Fitting a minibinder to the small subunit of a methanogen homoaconitase

A protein surface that mixes oily side chains with charged ones poses a chemical problem: a binder has to cover the first kind without cutting the second off from water or a polar partner. The small subunit of a methanogen homoaconitase presents such a surface, with leucines and isoleucines alongside arginines, lysines and glutamate.

The target sequence is: MKLKGKAHVFSDDVDTDAIIPGAYLRTTDVYELASHCMAGIDENFPKKVNLGDFIVAGENFGCGSSREQAPISIKYLGISAIIAESFARIFYRNSINLGVIPIECKNISKHVKTGDLIELDLENKKIILKDIVLECTVPTGKAKEIIDLGGLINYAKAQMG

The starting minibinder, 63 residues long, is: QEPTVFAKILLKELKDLSKDEKKRILKILIKVDKSFDSRPFPSDEDGVFDDLLRVFIRLYEEL

Predicted complex (target, then binder):
């Protein structure tokens, strides 16, 4: 399966407060959360994103305190994959459970600028850029099964019958 | 004591299921979530931030 979209590039150590500030944690409306995605860094990010675009980041994406609302905001904004040099472990697990694909790619920050077109080839584990193809790490095993079904809730529904 | 934001979102996702189906799906969610990582919750400094496992167990016990 190939995903195609434009990159929105962020730094190392993007924490959960940067992704979804504490002021927005009281709502249960997932689209309200999405409208504030990345508001700790760029309040206008949700207006810049088209469906299928990618968040690109450096090391430790999703670090800091655990906030399930962070990957929720990303999911419901229409971002299905995050490409980062590494992820905080809790954020990685929460992303998979929500069906947001966490893709690890060493040195991605050196090869991509905001606005660049990315093709993500999940089957062959490749990130295809204008003039270079990079290798990436995709989730495997149980995590891949959960992602392929669009999240943990959908996976559990499939197990029932 | 108070439902977390995630618990409310999860209940919306499950709203069309019967009580028995909700129980079955919560048992499956608990088993799957335990298979990822045994690490504890991150710091409590930001108030109530529930691990998905804690949320699932709480919802299961309330059914």
């Amino acid at each position: 399966m190939k995903l195609k979209g434009k990159a929105h590039v962020f730094s190392d150590d993007v924490d959960t407060d940067a992704i979804i500030p504490g002021a927005y944690l009281r709502t249960t409306d997932v689209y309200e959360l999405a409208s504030h995605c990345m508001a700790g860094i760029d309040e206008n990010f949700p207006k810049k994103v088209n469906l299928g675009d990618f968040i690109v980041a450096g090391e430790n994406f999703g670090c800091g305190s655990s906030r399930e609302q962070a990957p929720i905001s990303i999911k419901y904004l229409g971002i299905s994959a995050i490409i980062a040099e590494s992820f905080a472990r809790i954020f990685y697990r929460n992303s998979i459970n929500l069906g947001v694909i966490p893709i690890e790619c060493k040195n991605i920050s050196k090869h991509v600028k905001t606005g660049d077109l990315i093709e993500l080839d999940l089957e062959n584990k490749k990130i295809i850029l204008k003039d270079i193809v990079l290798e990436c790490t995709v989730p495997t095993g149980k995590a891949k099964e959960i992602i392929d079904l669009g999240g943990l809730i959908n996976y559990a529904k499939a197990q029932m019958g | 004591q108070e439902p977390t934001v995630f618990a409310k979102i999860l209940l919306k996702e499950l709203k069309d299921l019967s009580k028995d189906e909700k129980k079955r799906i919560l048992k499956i969610l608990i088993k799957v979530d335990k298979s990822f990582d045994s690490r504890p919750f991150p710091s409590d400094e930001d108030g109530v931030f529930d691990d998905l496992l804690r949320v699932f167990i709480r919802l299961y016990e309330e059914l």

All the structures and binding outcomes here are computed predictions, and none has been measured. Each variant adds mutations to the best binder so far, the incumbent, and replaces it only by doing better. The starting design has no reliably predicted position on the target.

Does D33E reduce the binder's affinity for the target? No, it is predicted to raise it. The binder now takes a defined position, with E33, on its second helix, grazing target N97 and L152. Glutamate carries the same charge one carbon farther out, which may help, though such light contacts hardly explain the gain. This variant becomes the incumbent.

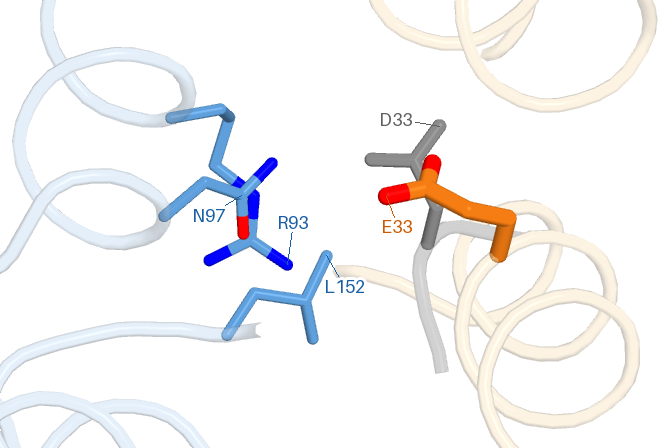
D33E, with the old side chain in gray, the new one in orange, and target R93, N97 and L152 in blue. Dashes in these pictures mark polar contacts in a single prediction; the text goes by what most predictions agree on, which may be fewer bonds.

Is there any binding benefit from F6I, R24P and F41L together? None: they are a predicted liability, and the binder's placement becomes uncertain. In the incumbent, F6 lies against target L98 and I153, R24 hydrogen-bonds to the backbone of target M160, and F41 rests on target R89. Losing either aromatic ring could hurt, as could a proline within a helix.

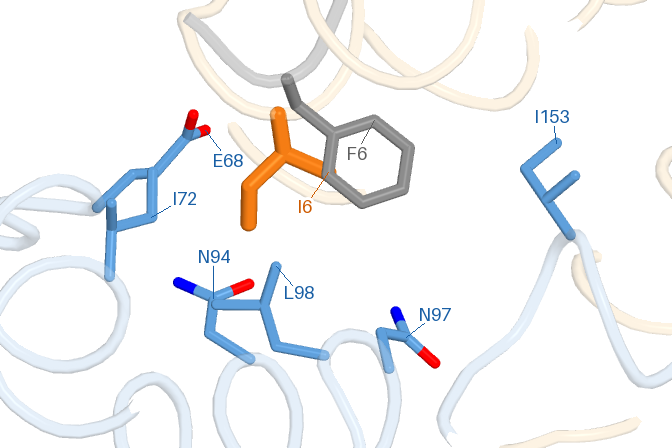
F6I among target E68, I72, N94, N97, L98 and I153.

Are I25F and V32A a gain, a loss or a wash? A predicted gain, and both are kept. The larger F25 retains target K157 and M160 and adds A156, while the smaller A32 keeps target Y155 but leaves L152. Elsewhere, binder E13, E33 and F36 pick up target K157, R93 and I96, respectively, as binder I9 and L10 lose target V30 and I153. The binder seems to settle differently, though neither mutation can be credited alone.

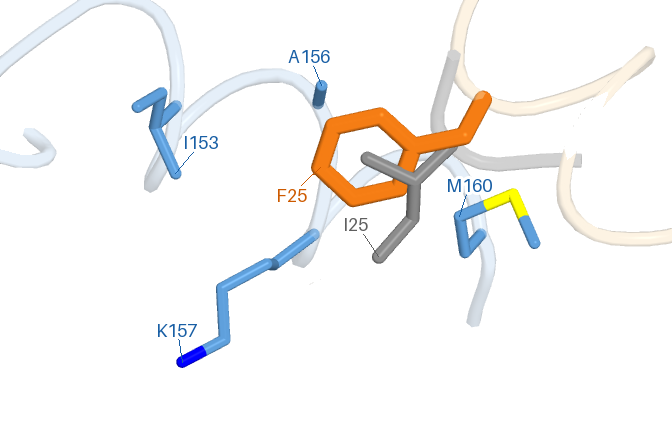
I25F beside target I153, A156, K157 and M160.

If a variant with T4P, F25K and E45A were built, would it beat the incumbent? Probably not; it is predicted to fall far short, with no dependable bound structure. Binder T4 normally meets target E68, and binder E45 meets target I90. F25K puts a positive charge where the ring lay beside target K157, a plausible cause, although the other mutations may contribute.

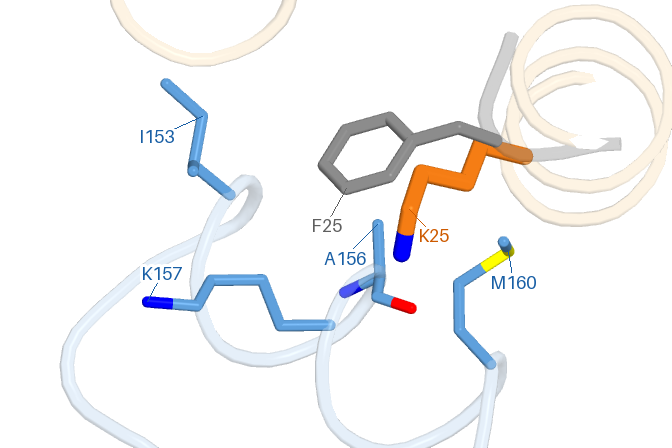
F25K laid onto the earlier design's pose, near target I153, A156, K157 and M160.

Is binding lost with I28L? Yes, predicted binding declines. Leucine still reaches target Q159 and M160 but leaves A156, and new contacts from binder F36 and F41 to target N97 and I90 do not make up for it. The two side chains are the same size, so the position of the branch probably matters.

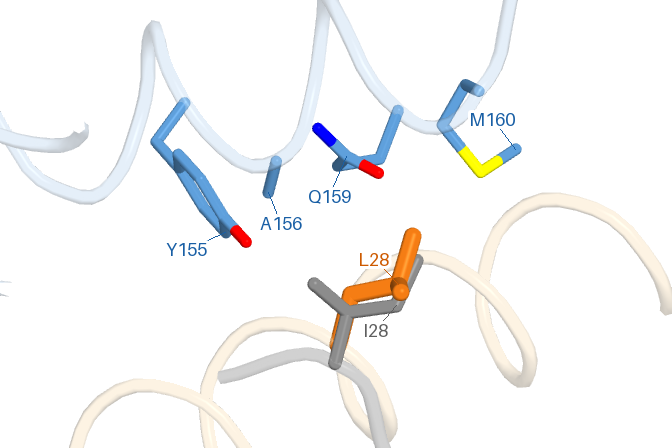
I28L against target Y155, A156, Q159 and M160.

What consequence does F49A have for binding? Essentially none is predicted, so the incumbent stays. This loop position gives up its contact with target R93, and binder F6 slips off target L152, suggesting that both contacts are dispensable.

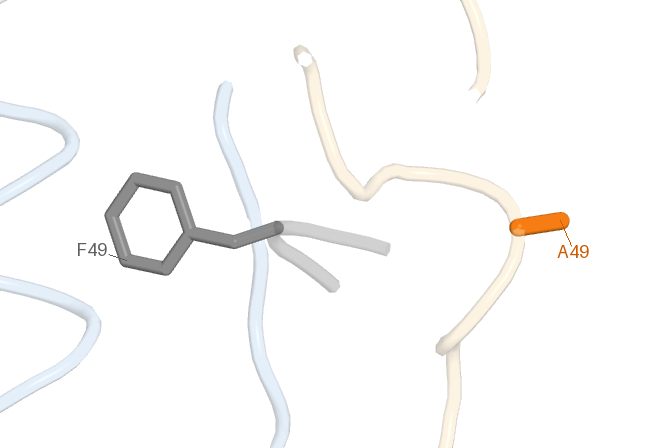
F49A, with the old binder laid onto the new pose and no target residue near enough to draw.

Does E13T reduce affinity? No, predicted affinity stays about level. Threonine still touches target K157 but loses the salt bridge to it, along with the contact to target I153. A new salt bridge between binder D37 and target R93 may compensate.

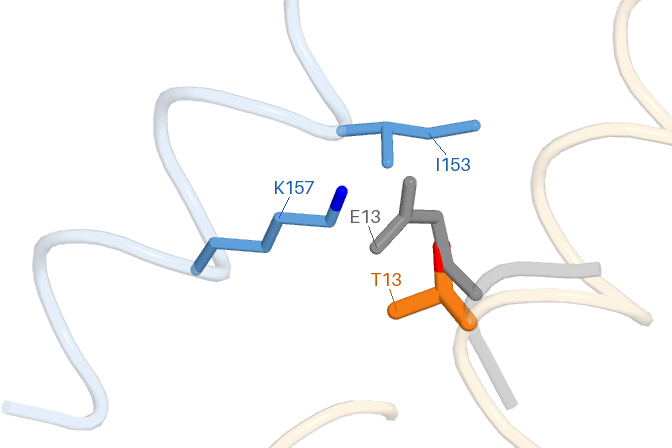
E13T next to target I153 and K157.

Does F6W bring any binding benefit? No benefit and no harm is predicted. Tryptophan covers the same target residues, L98, L152 and I153, and the backbone hydrogen bond to target E68 persists. This oily patch apparently accepts a larger ring without rewarding it.

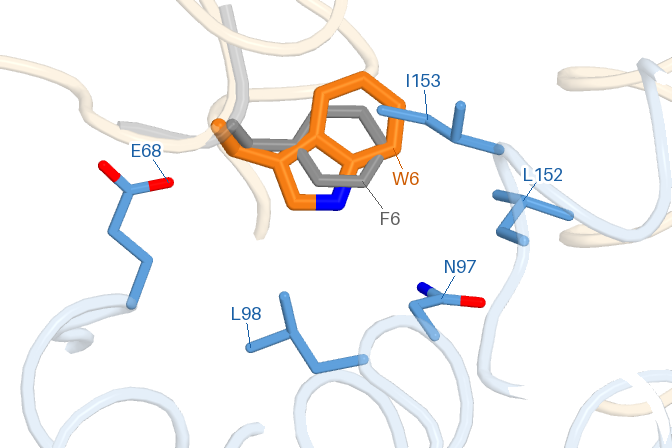
F6W among target E68, N97, L98, L152 and I153.

E13T with F49K: gain, loss or wash? A predicted wash. Position 13 again loses its salt bridge to target K157, and position 49 leaves target R93. Meanwhile binder D37 pairs with target R89 and R93, and binder V5 meets target V30, perhaps balancing the losses.

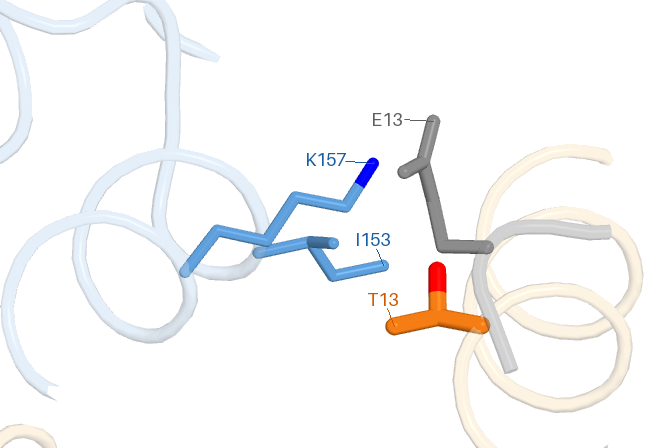
E13T in this double mutant, with target I153 and K157.

Would an F49L variant, once built, outbind the incumbent? Probably not; they are predicted to be even. Leucine trades the ring's contact with target R93 for a light brush against E68, N94 and N97, another sign that this side chain contributes little.

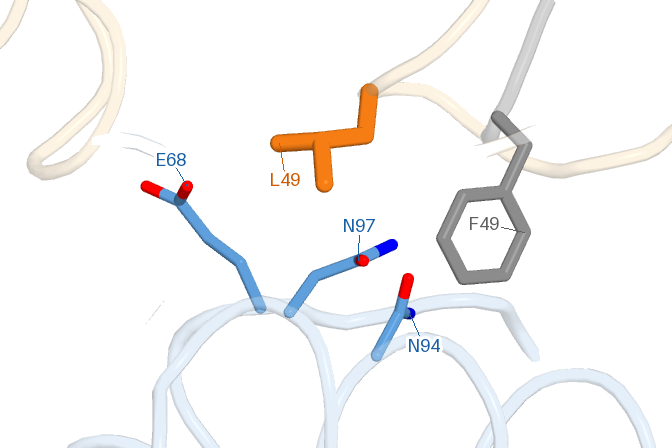
F49L near target E68, N94 and N97, with the old binder laid onto the new pose.

Is binding lost with R39E, F49Y and L52A? No, it is predicted to be preserved. Position 39 only skims the target, at Y92 before and K142 after, which may be why reversing its charge is tolerated. Binder Y49 and A52 make no lasting contact, while binder F41 gains target Y92 and binder F6 loses target L152.

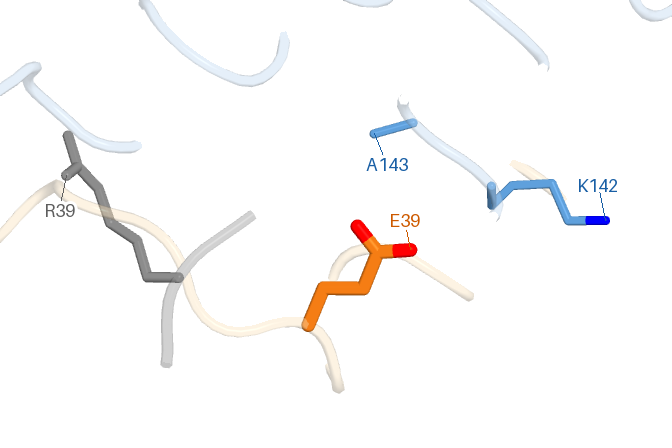
R39E near target K142 and A143, with the old binder laid onto the new pose.

What does L29G do to binding? Predicted binding becomes much stronger, making this the new incumbent. Leucine pressed on target L152 and A156, which glycine scarcely reaches. However, binder L10, A32 and L52 now meet target I153, K142 and N94, respectively, although binder F6 leaves target L152. Glycine usually destabilizes a helix, so a reasonable inference is that the leucine acted as a wedge, and removing it lets the surrounding surfaces fit.

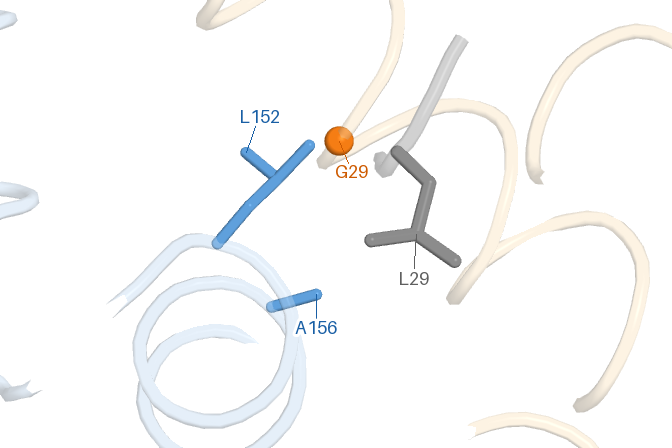
L29G opposite target L152 and A156.

Does I9M lower affinity? No, the prediction is about the same. Isoleucine's contact with target I153 gives way to glancing contacts with V30, Y76 and I153, apparently an even trade. The incumbent stays.

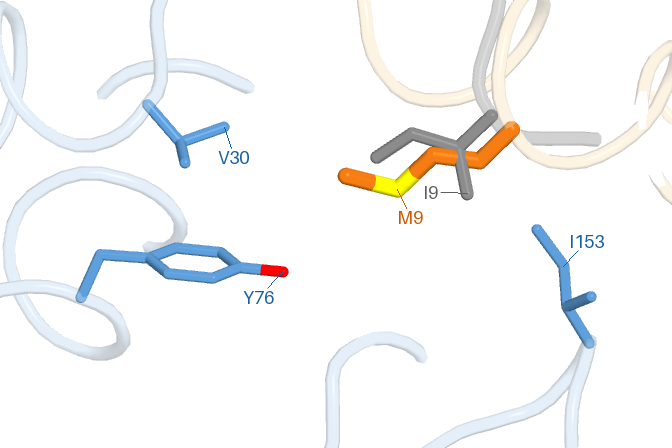
I9M near target V30, Y76 and I153.

Is there any benefit from K8S? Neither benefit nor harm is predicted. Lysine lies against target T28 and hydrogen-bonds to it, whereas serine makes no steady contact. Such a bond may be worth little when water can replace it.

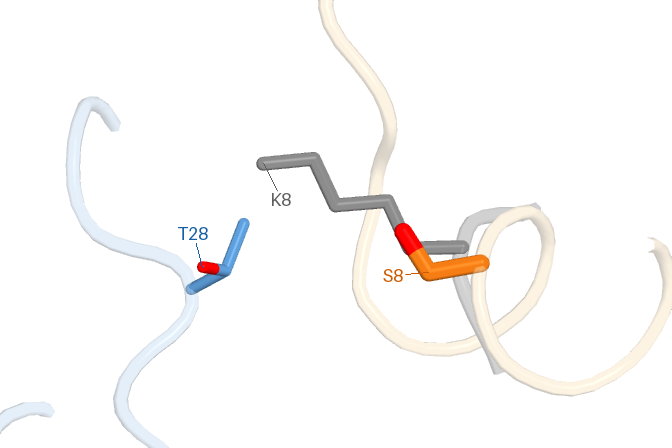
K8S beside target T28.

Do V5I, I9M and V48H add up to a gain, a loss or a wash? A predicted gain, and all three carry forward. I5 keeps valine's contacts with target T28 and I72 and its backbone hydrogen bond to E68, and now also nestles against that glutamate. Binder M9 touches the target only lightly, position 48 still just skims target S65 and S66, and binder K8 loses its hydrogen bond to target T28. Since I9M alone is neutral, the fuller fit of I5 is a tempting explanation, but V48H or the combination could be responsible.

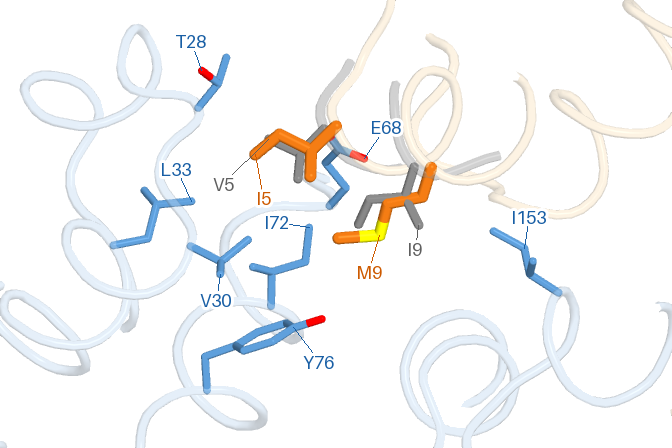
V5I and I9M with target T28, V30, L33, E68, I72, Y76 and I153.

Assuming an F36L variant were built, would it beat the incumbent? Probably not; expected binding is about equal. Leucine keeps target A143 and I146 and exchanges I96 for K142, while binder F49 gains target I90. An aromatic ring seems unnecessary here.

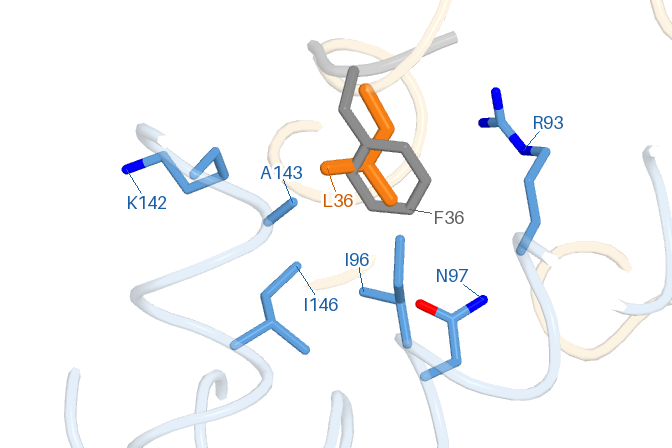
F36L among target R93, I96, N97, K142, A143 and I146.

Is binding lost when F36L comes with D50S and D51N? No, it is predicted to improve. L36 now reaches target R93 and I96 as well as K142, A143 and I146. S50 gives up aspartate's contacts with target S66 and R67 and its backbone hydrogen bond to N94. N51 trades a salt bridge to target R93 for hydrogen bonds to N94 and the backbone of S66. Binder P3 and T4 make new contacts with target E68, the latter swapping packing for a backbone hydrogen bond, while binder L52 loses its hydrogen bond to target N94 and its contact with N97. F36L alone is neutral, which points to replacing one or both aspartates, possibly in concert with it.

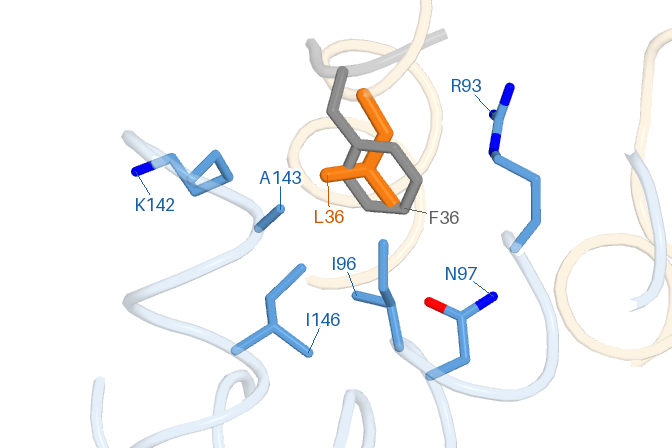
F36L in this triple mutant, with target R93, I96, N97, K142, A143 and I146.

That variant is the best overall, with a confidently modelled interface and far better predicted binding than the start. It carries V5I, I9M, I25F, L29G, V32A, D33E, F36L, V48H, D50S and D51N.

Its sequence is: QEPTIFAKMLLKELKDLSKDEKKRFLKIGIKAEKSLDSRPFPSDEDGHFSNLLRVFIRLYEEL

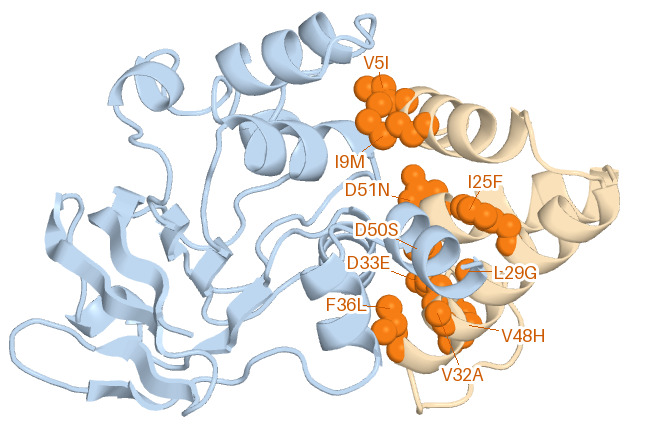
The final complex, with the target in pale blue, the binder in pale orange and side chains that differ from the start as orange spheres.

For this target, the predictions favor hydrophobic side chains of the right shape. On the binder's first helix, that means I5 against target T28, E68 and I72, and an aromatic residue at position 6 over target L98 and I153. On the second helix, they favor F25 and I28 along the target stretch from Y155 to M160, small residues at 29 and 32, and leucine or phenylalanine at 36 facing target A143 and I146. Making room at position 29 gives the clearest large gain from a single mutation.

Among polar residues, they favor glutamate at 33, which ends up bonding to target R93 and N97, and the neutral pair S50 and N51 near target S66 and N94. Binder positions 8, 9, 13 and 49 tolerate the substitutions tried. The things to avoid are leucine at 28 or 29 and, less certainly because they appear only in combinations, changes such as prolines in the contacting helices, loss of the ring at 6, and lysine at 25 beside target K157.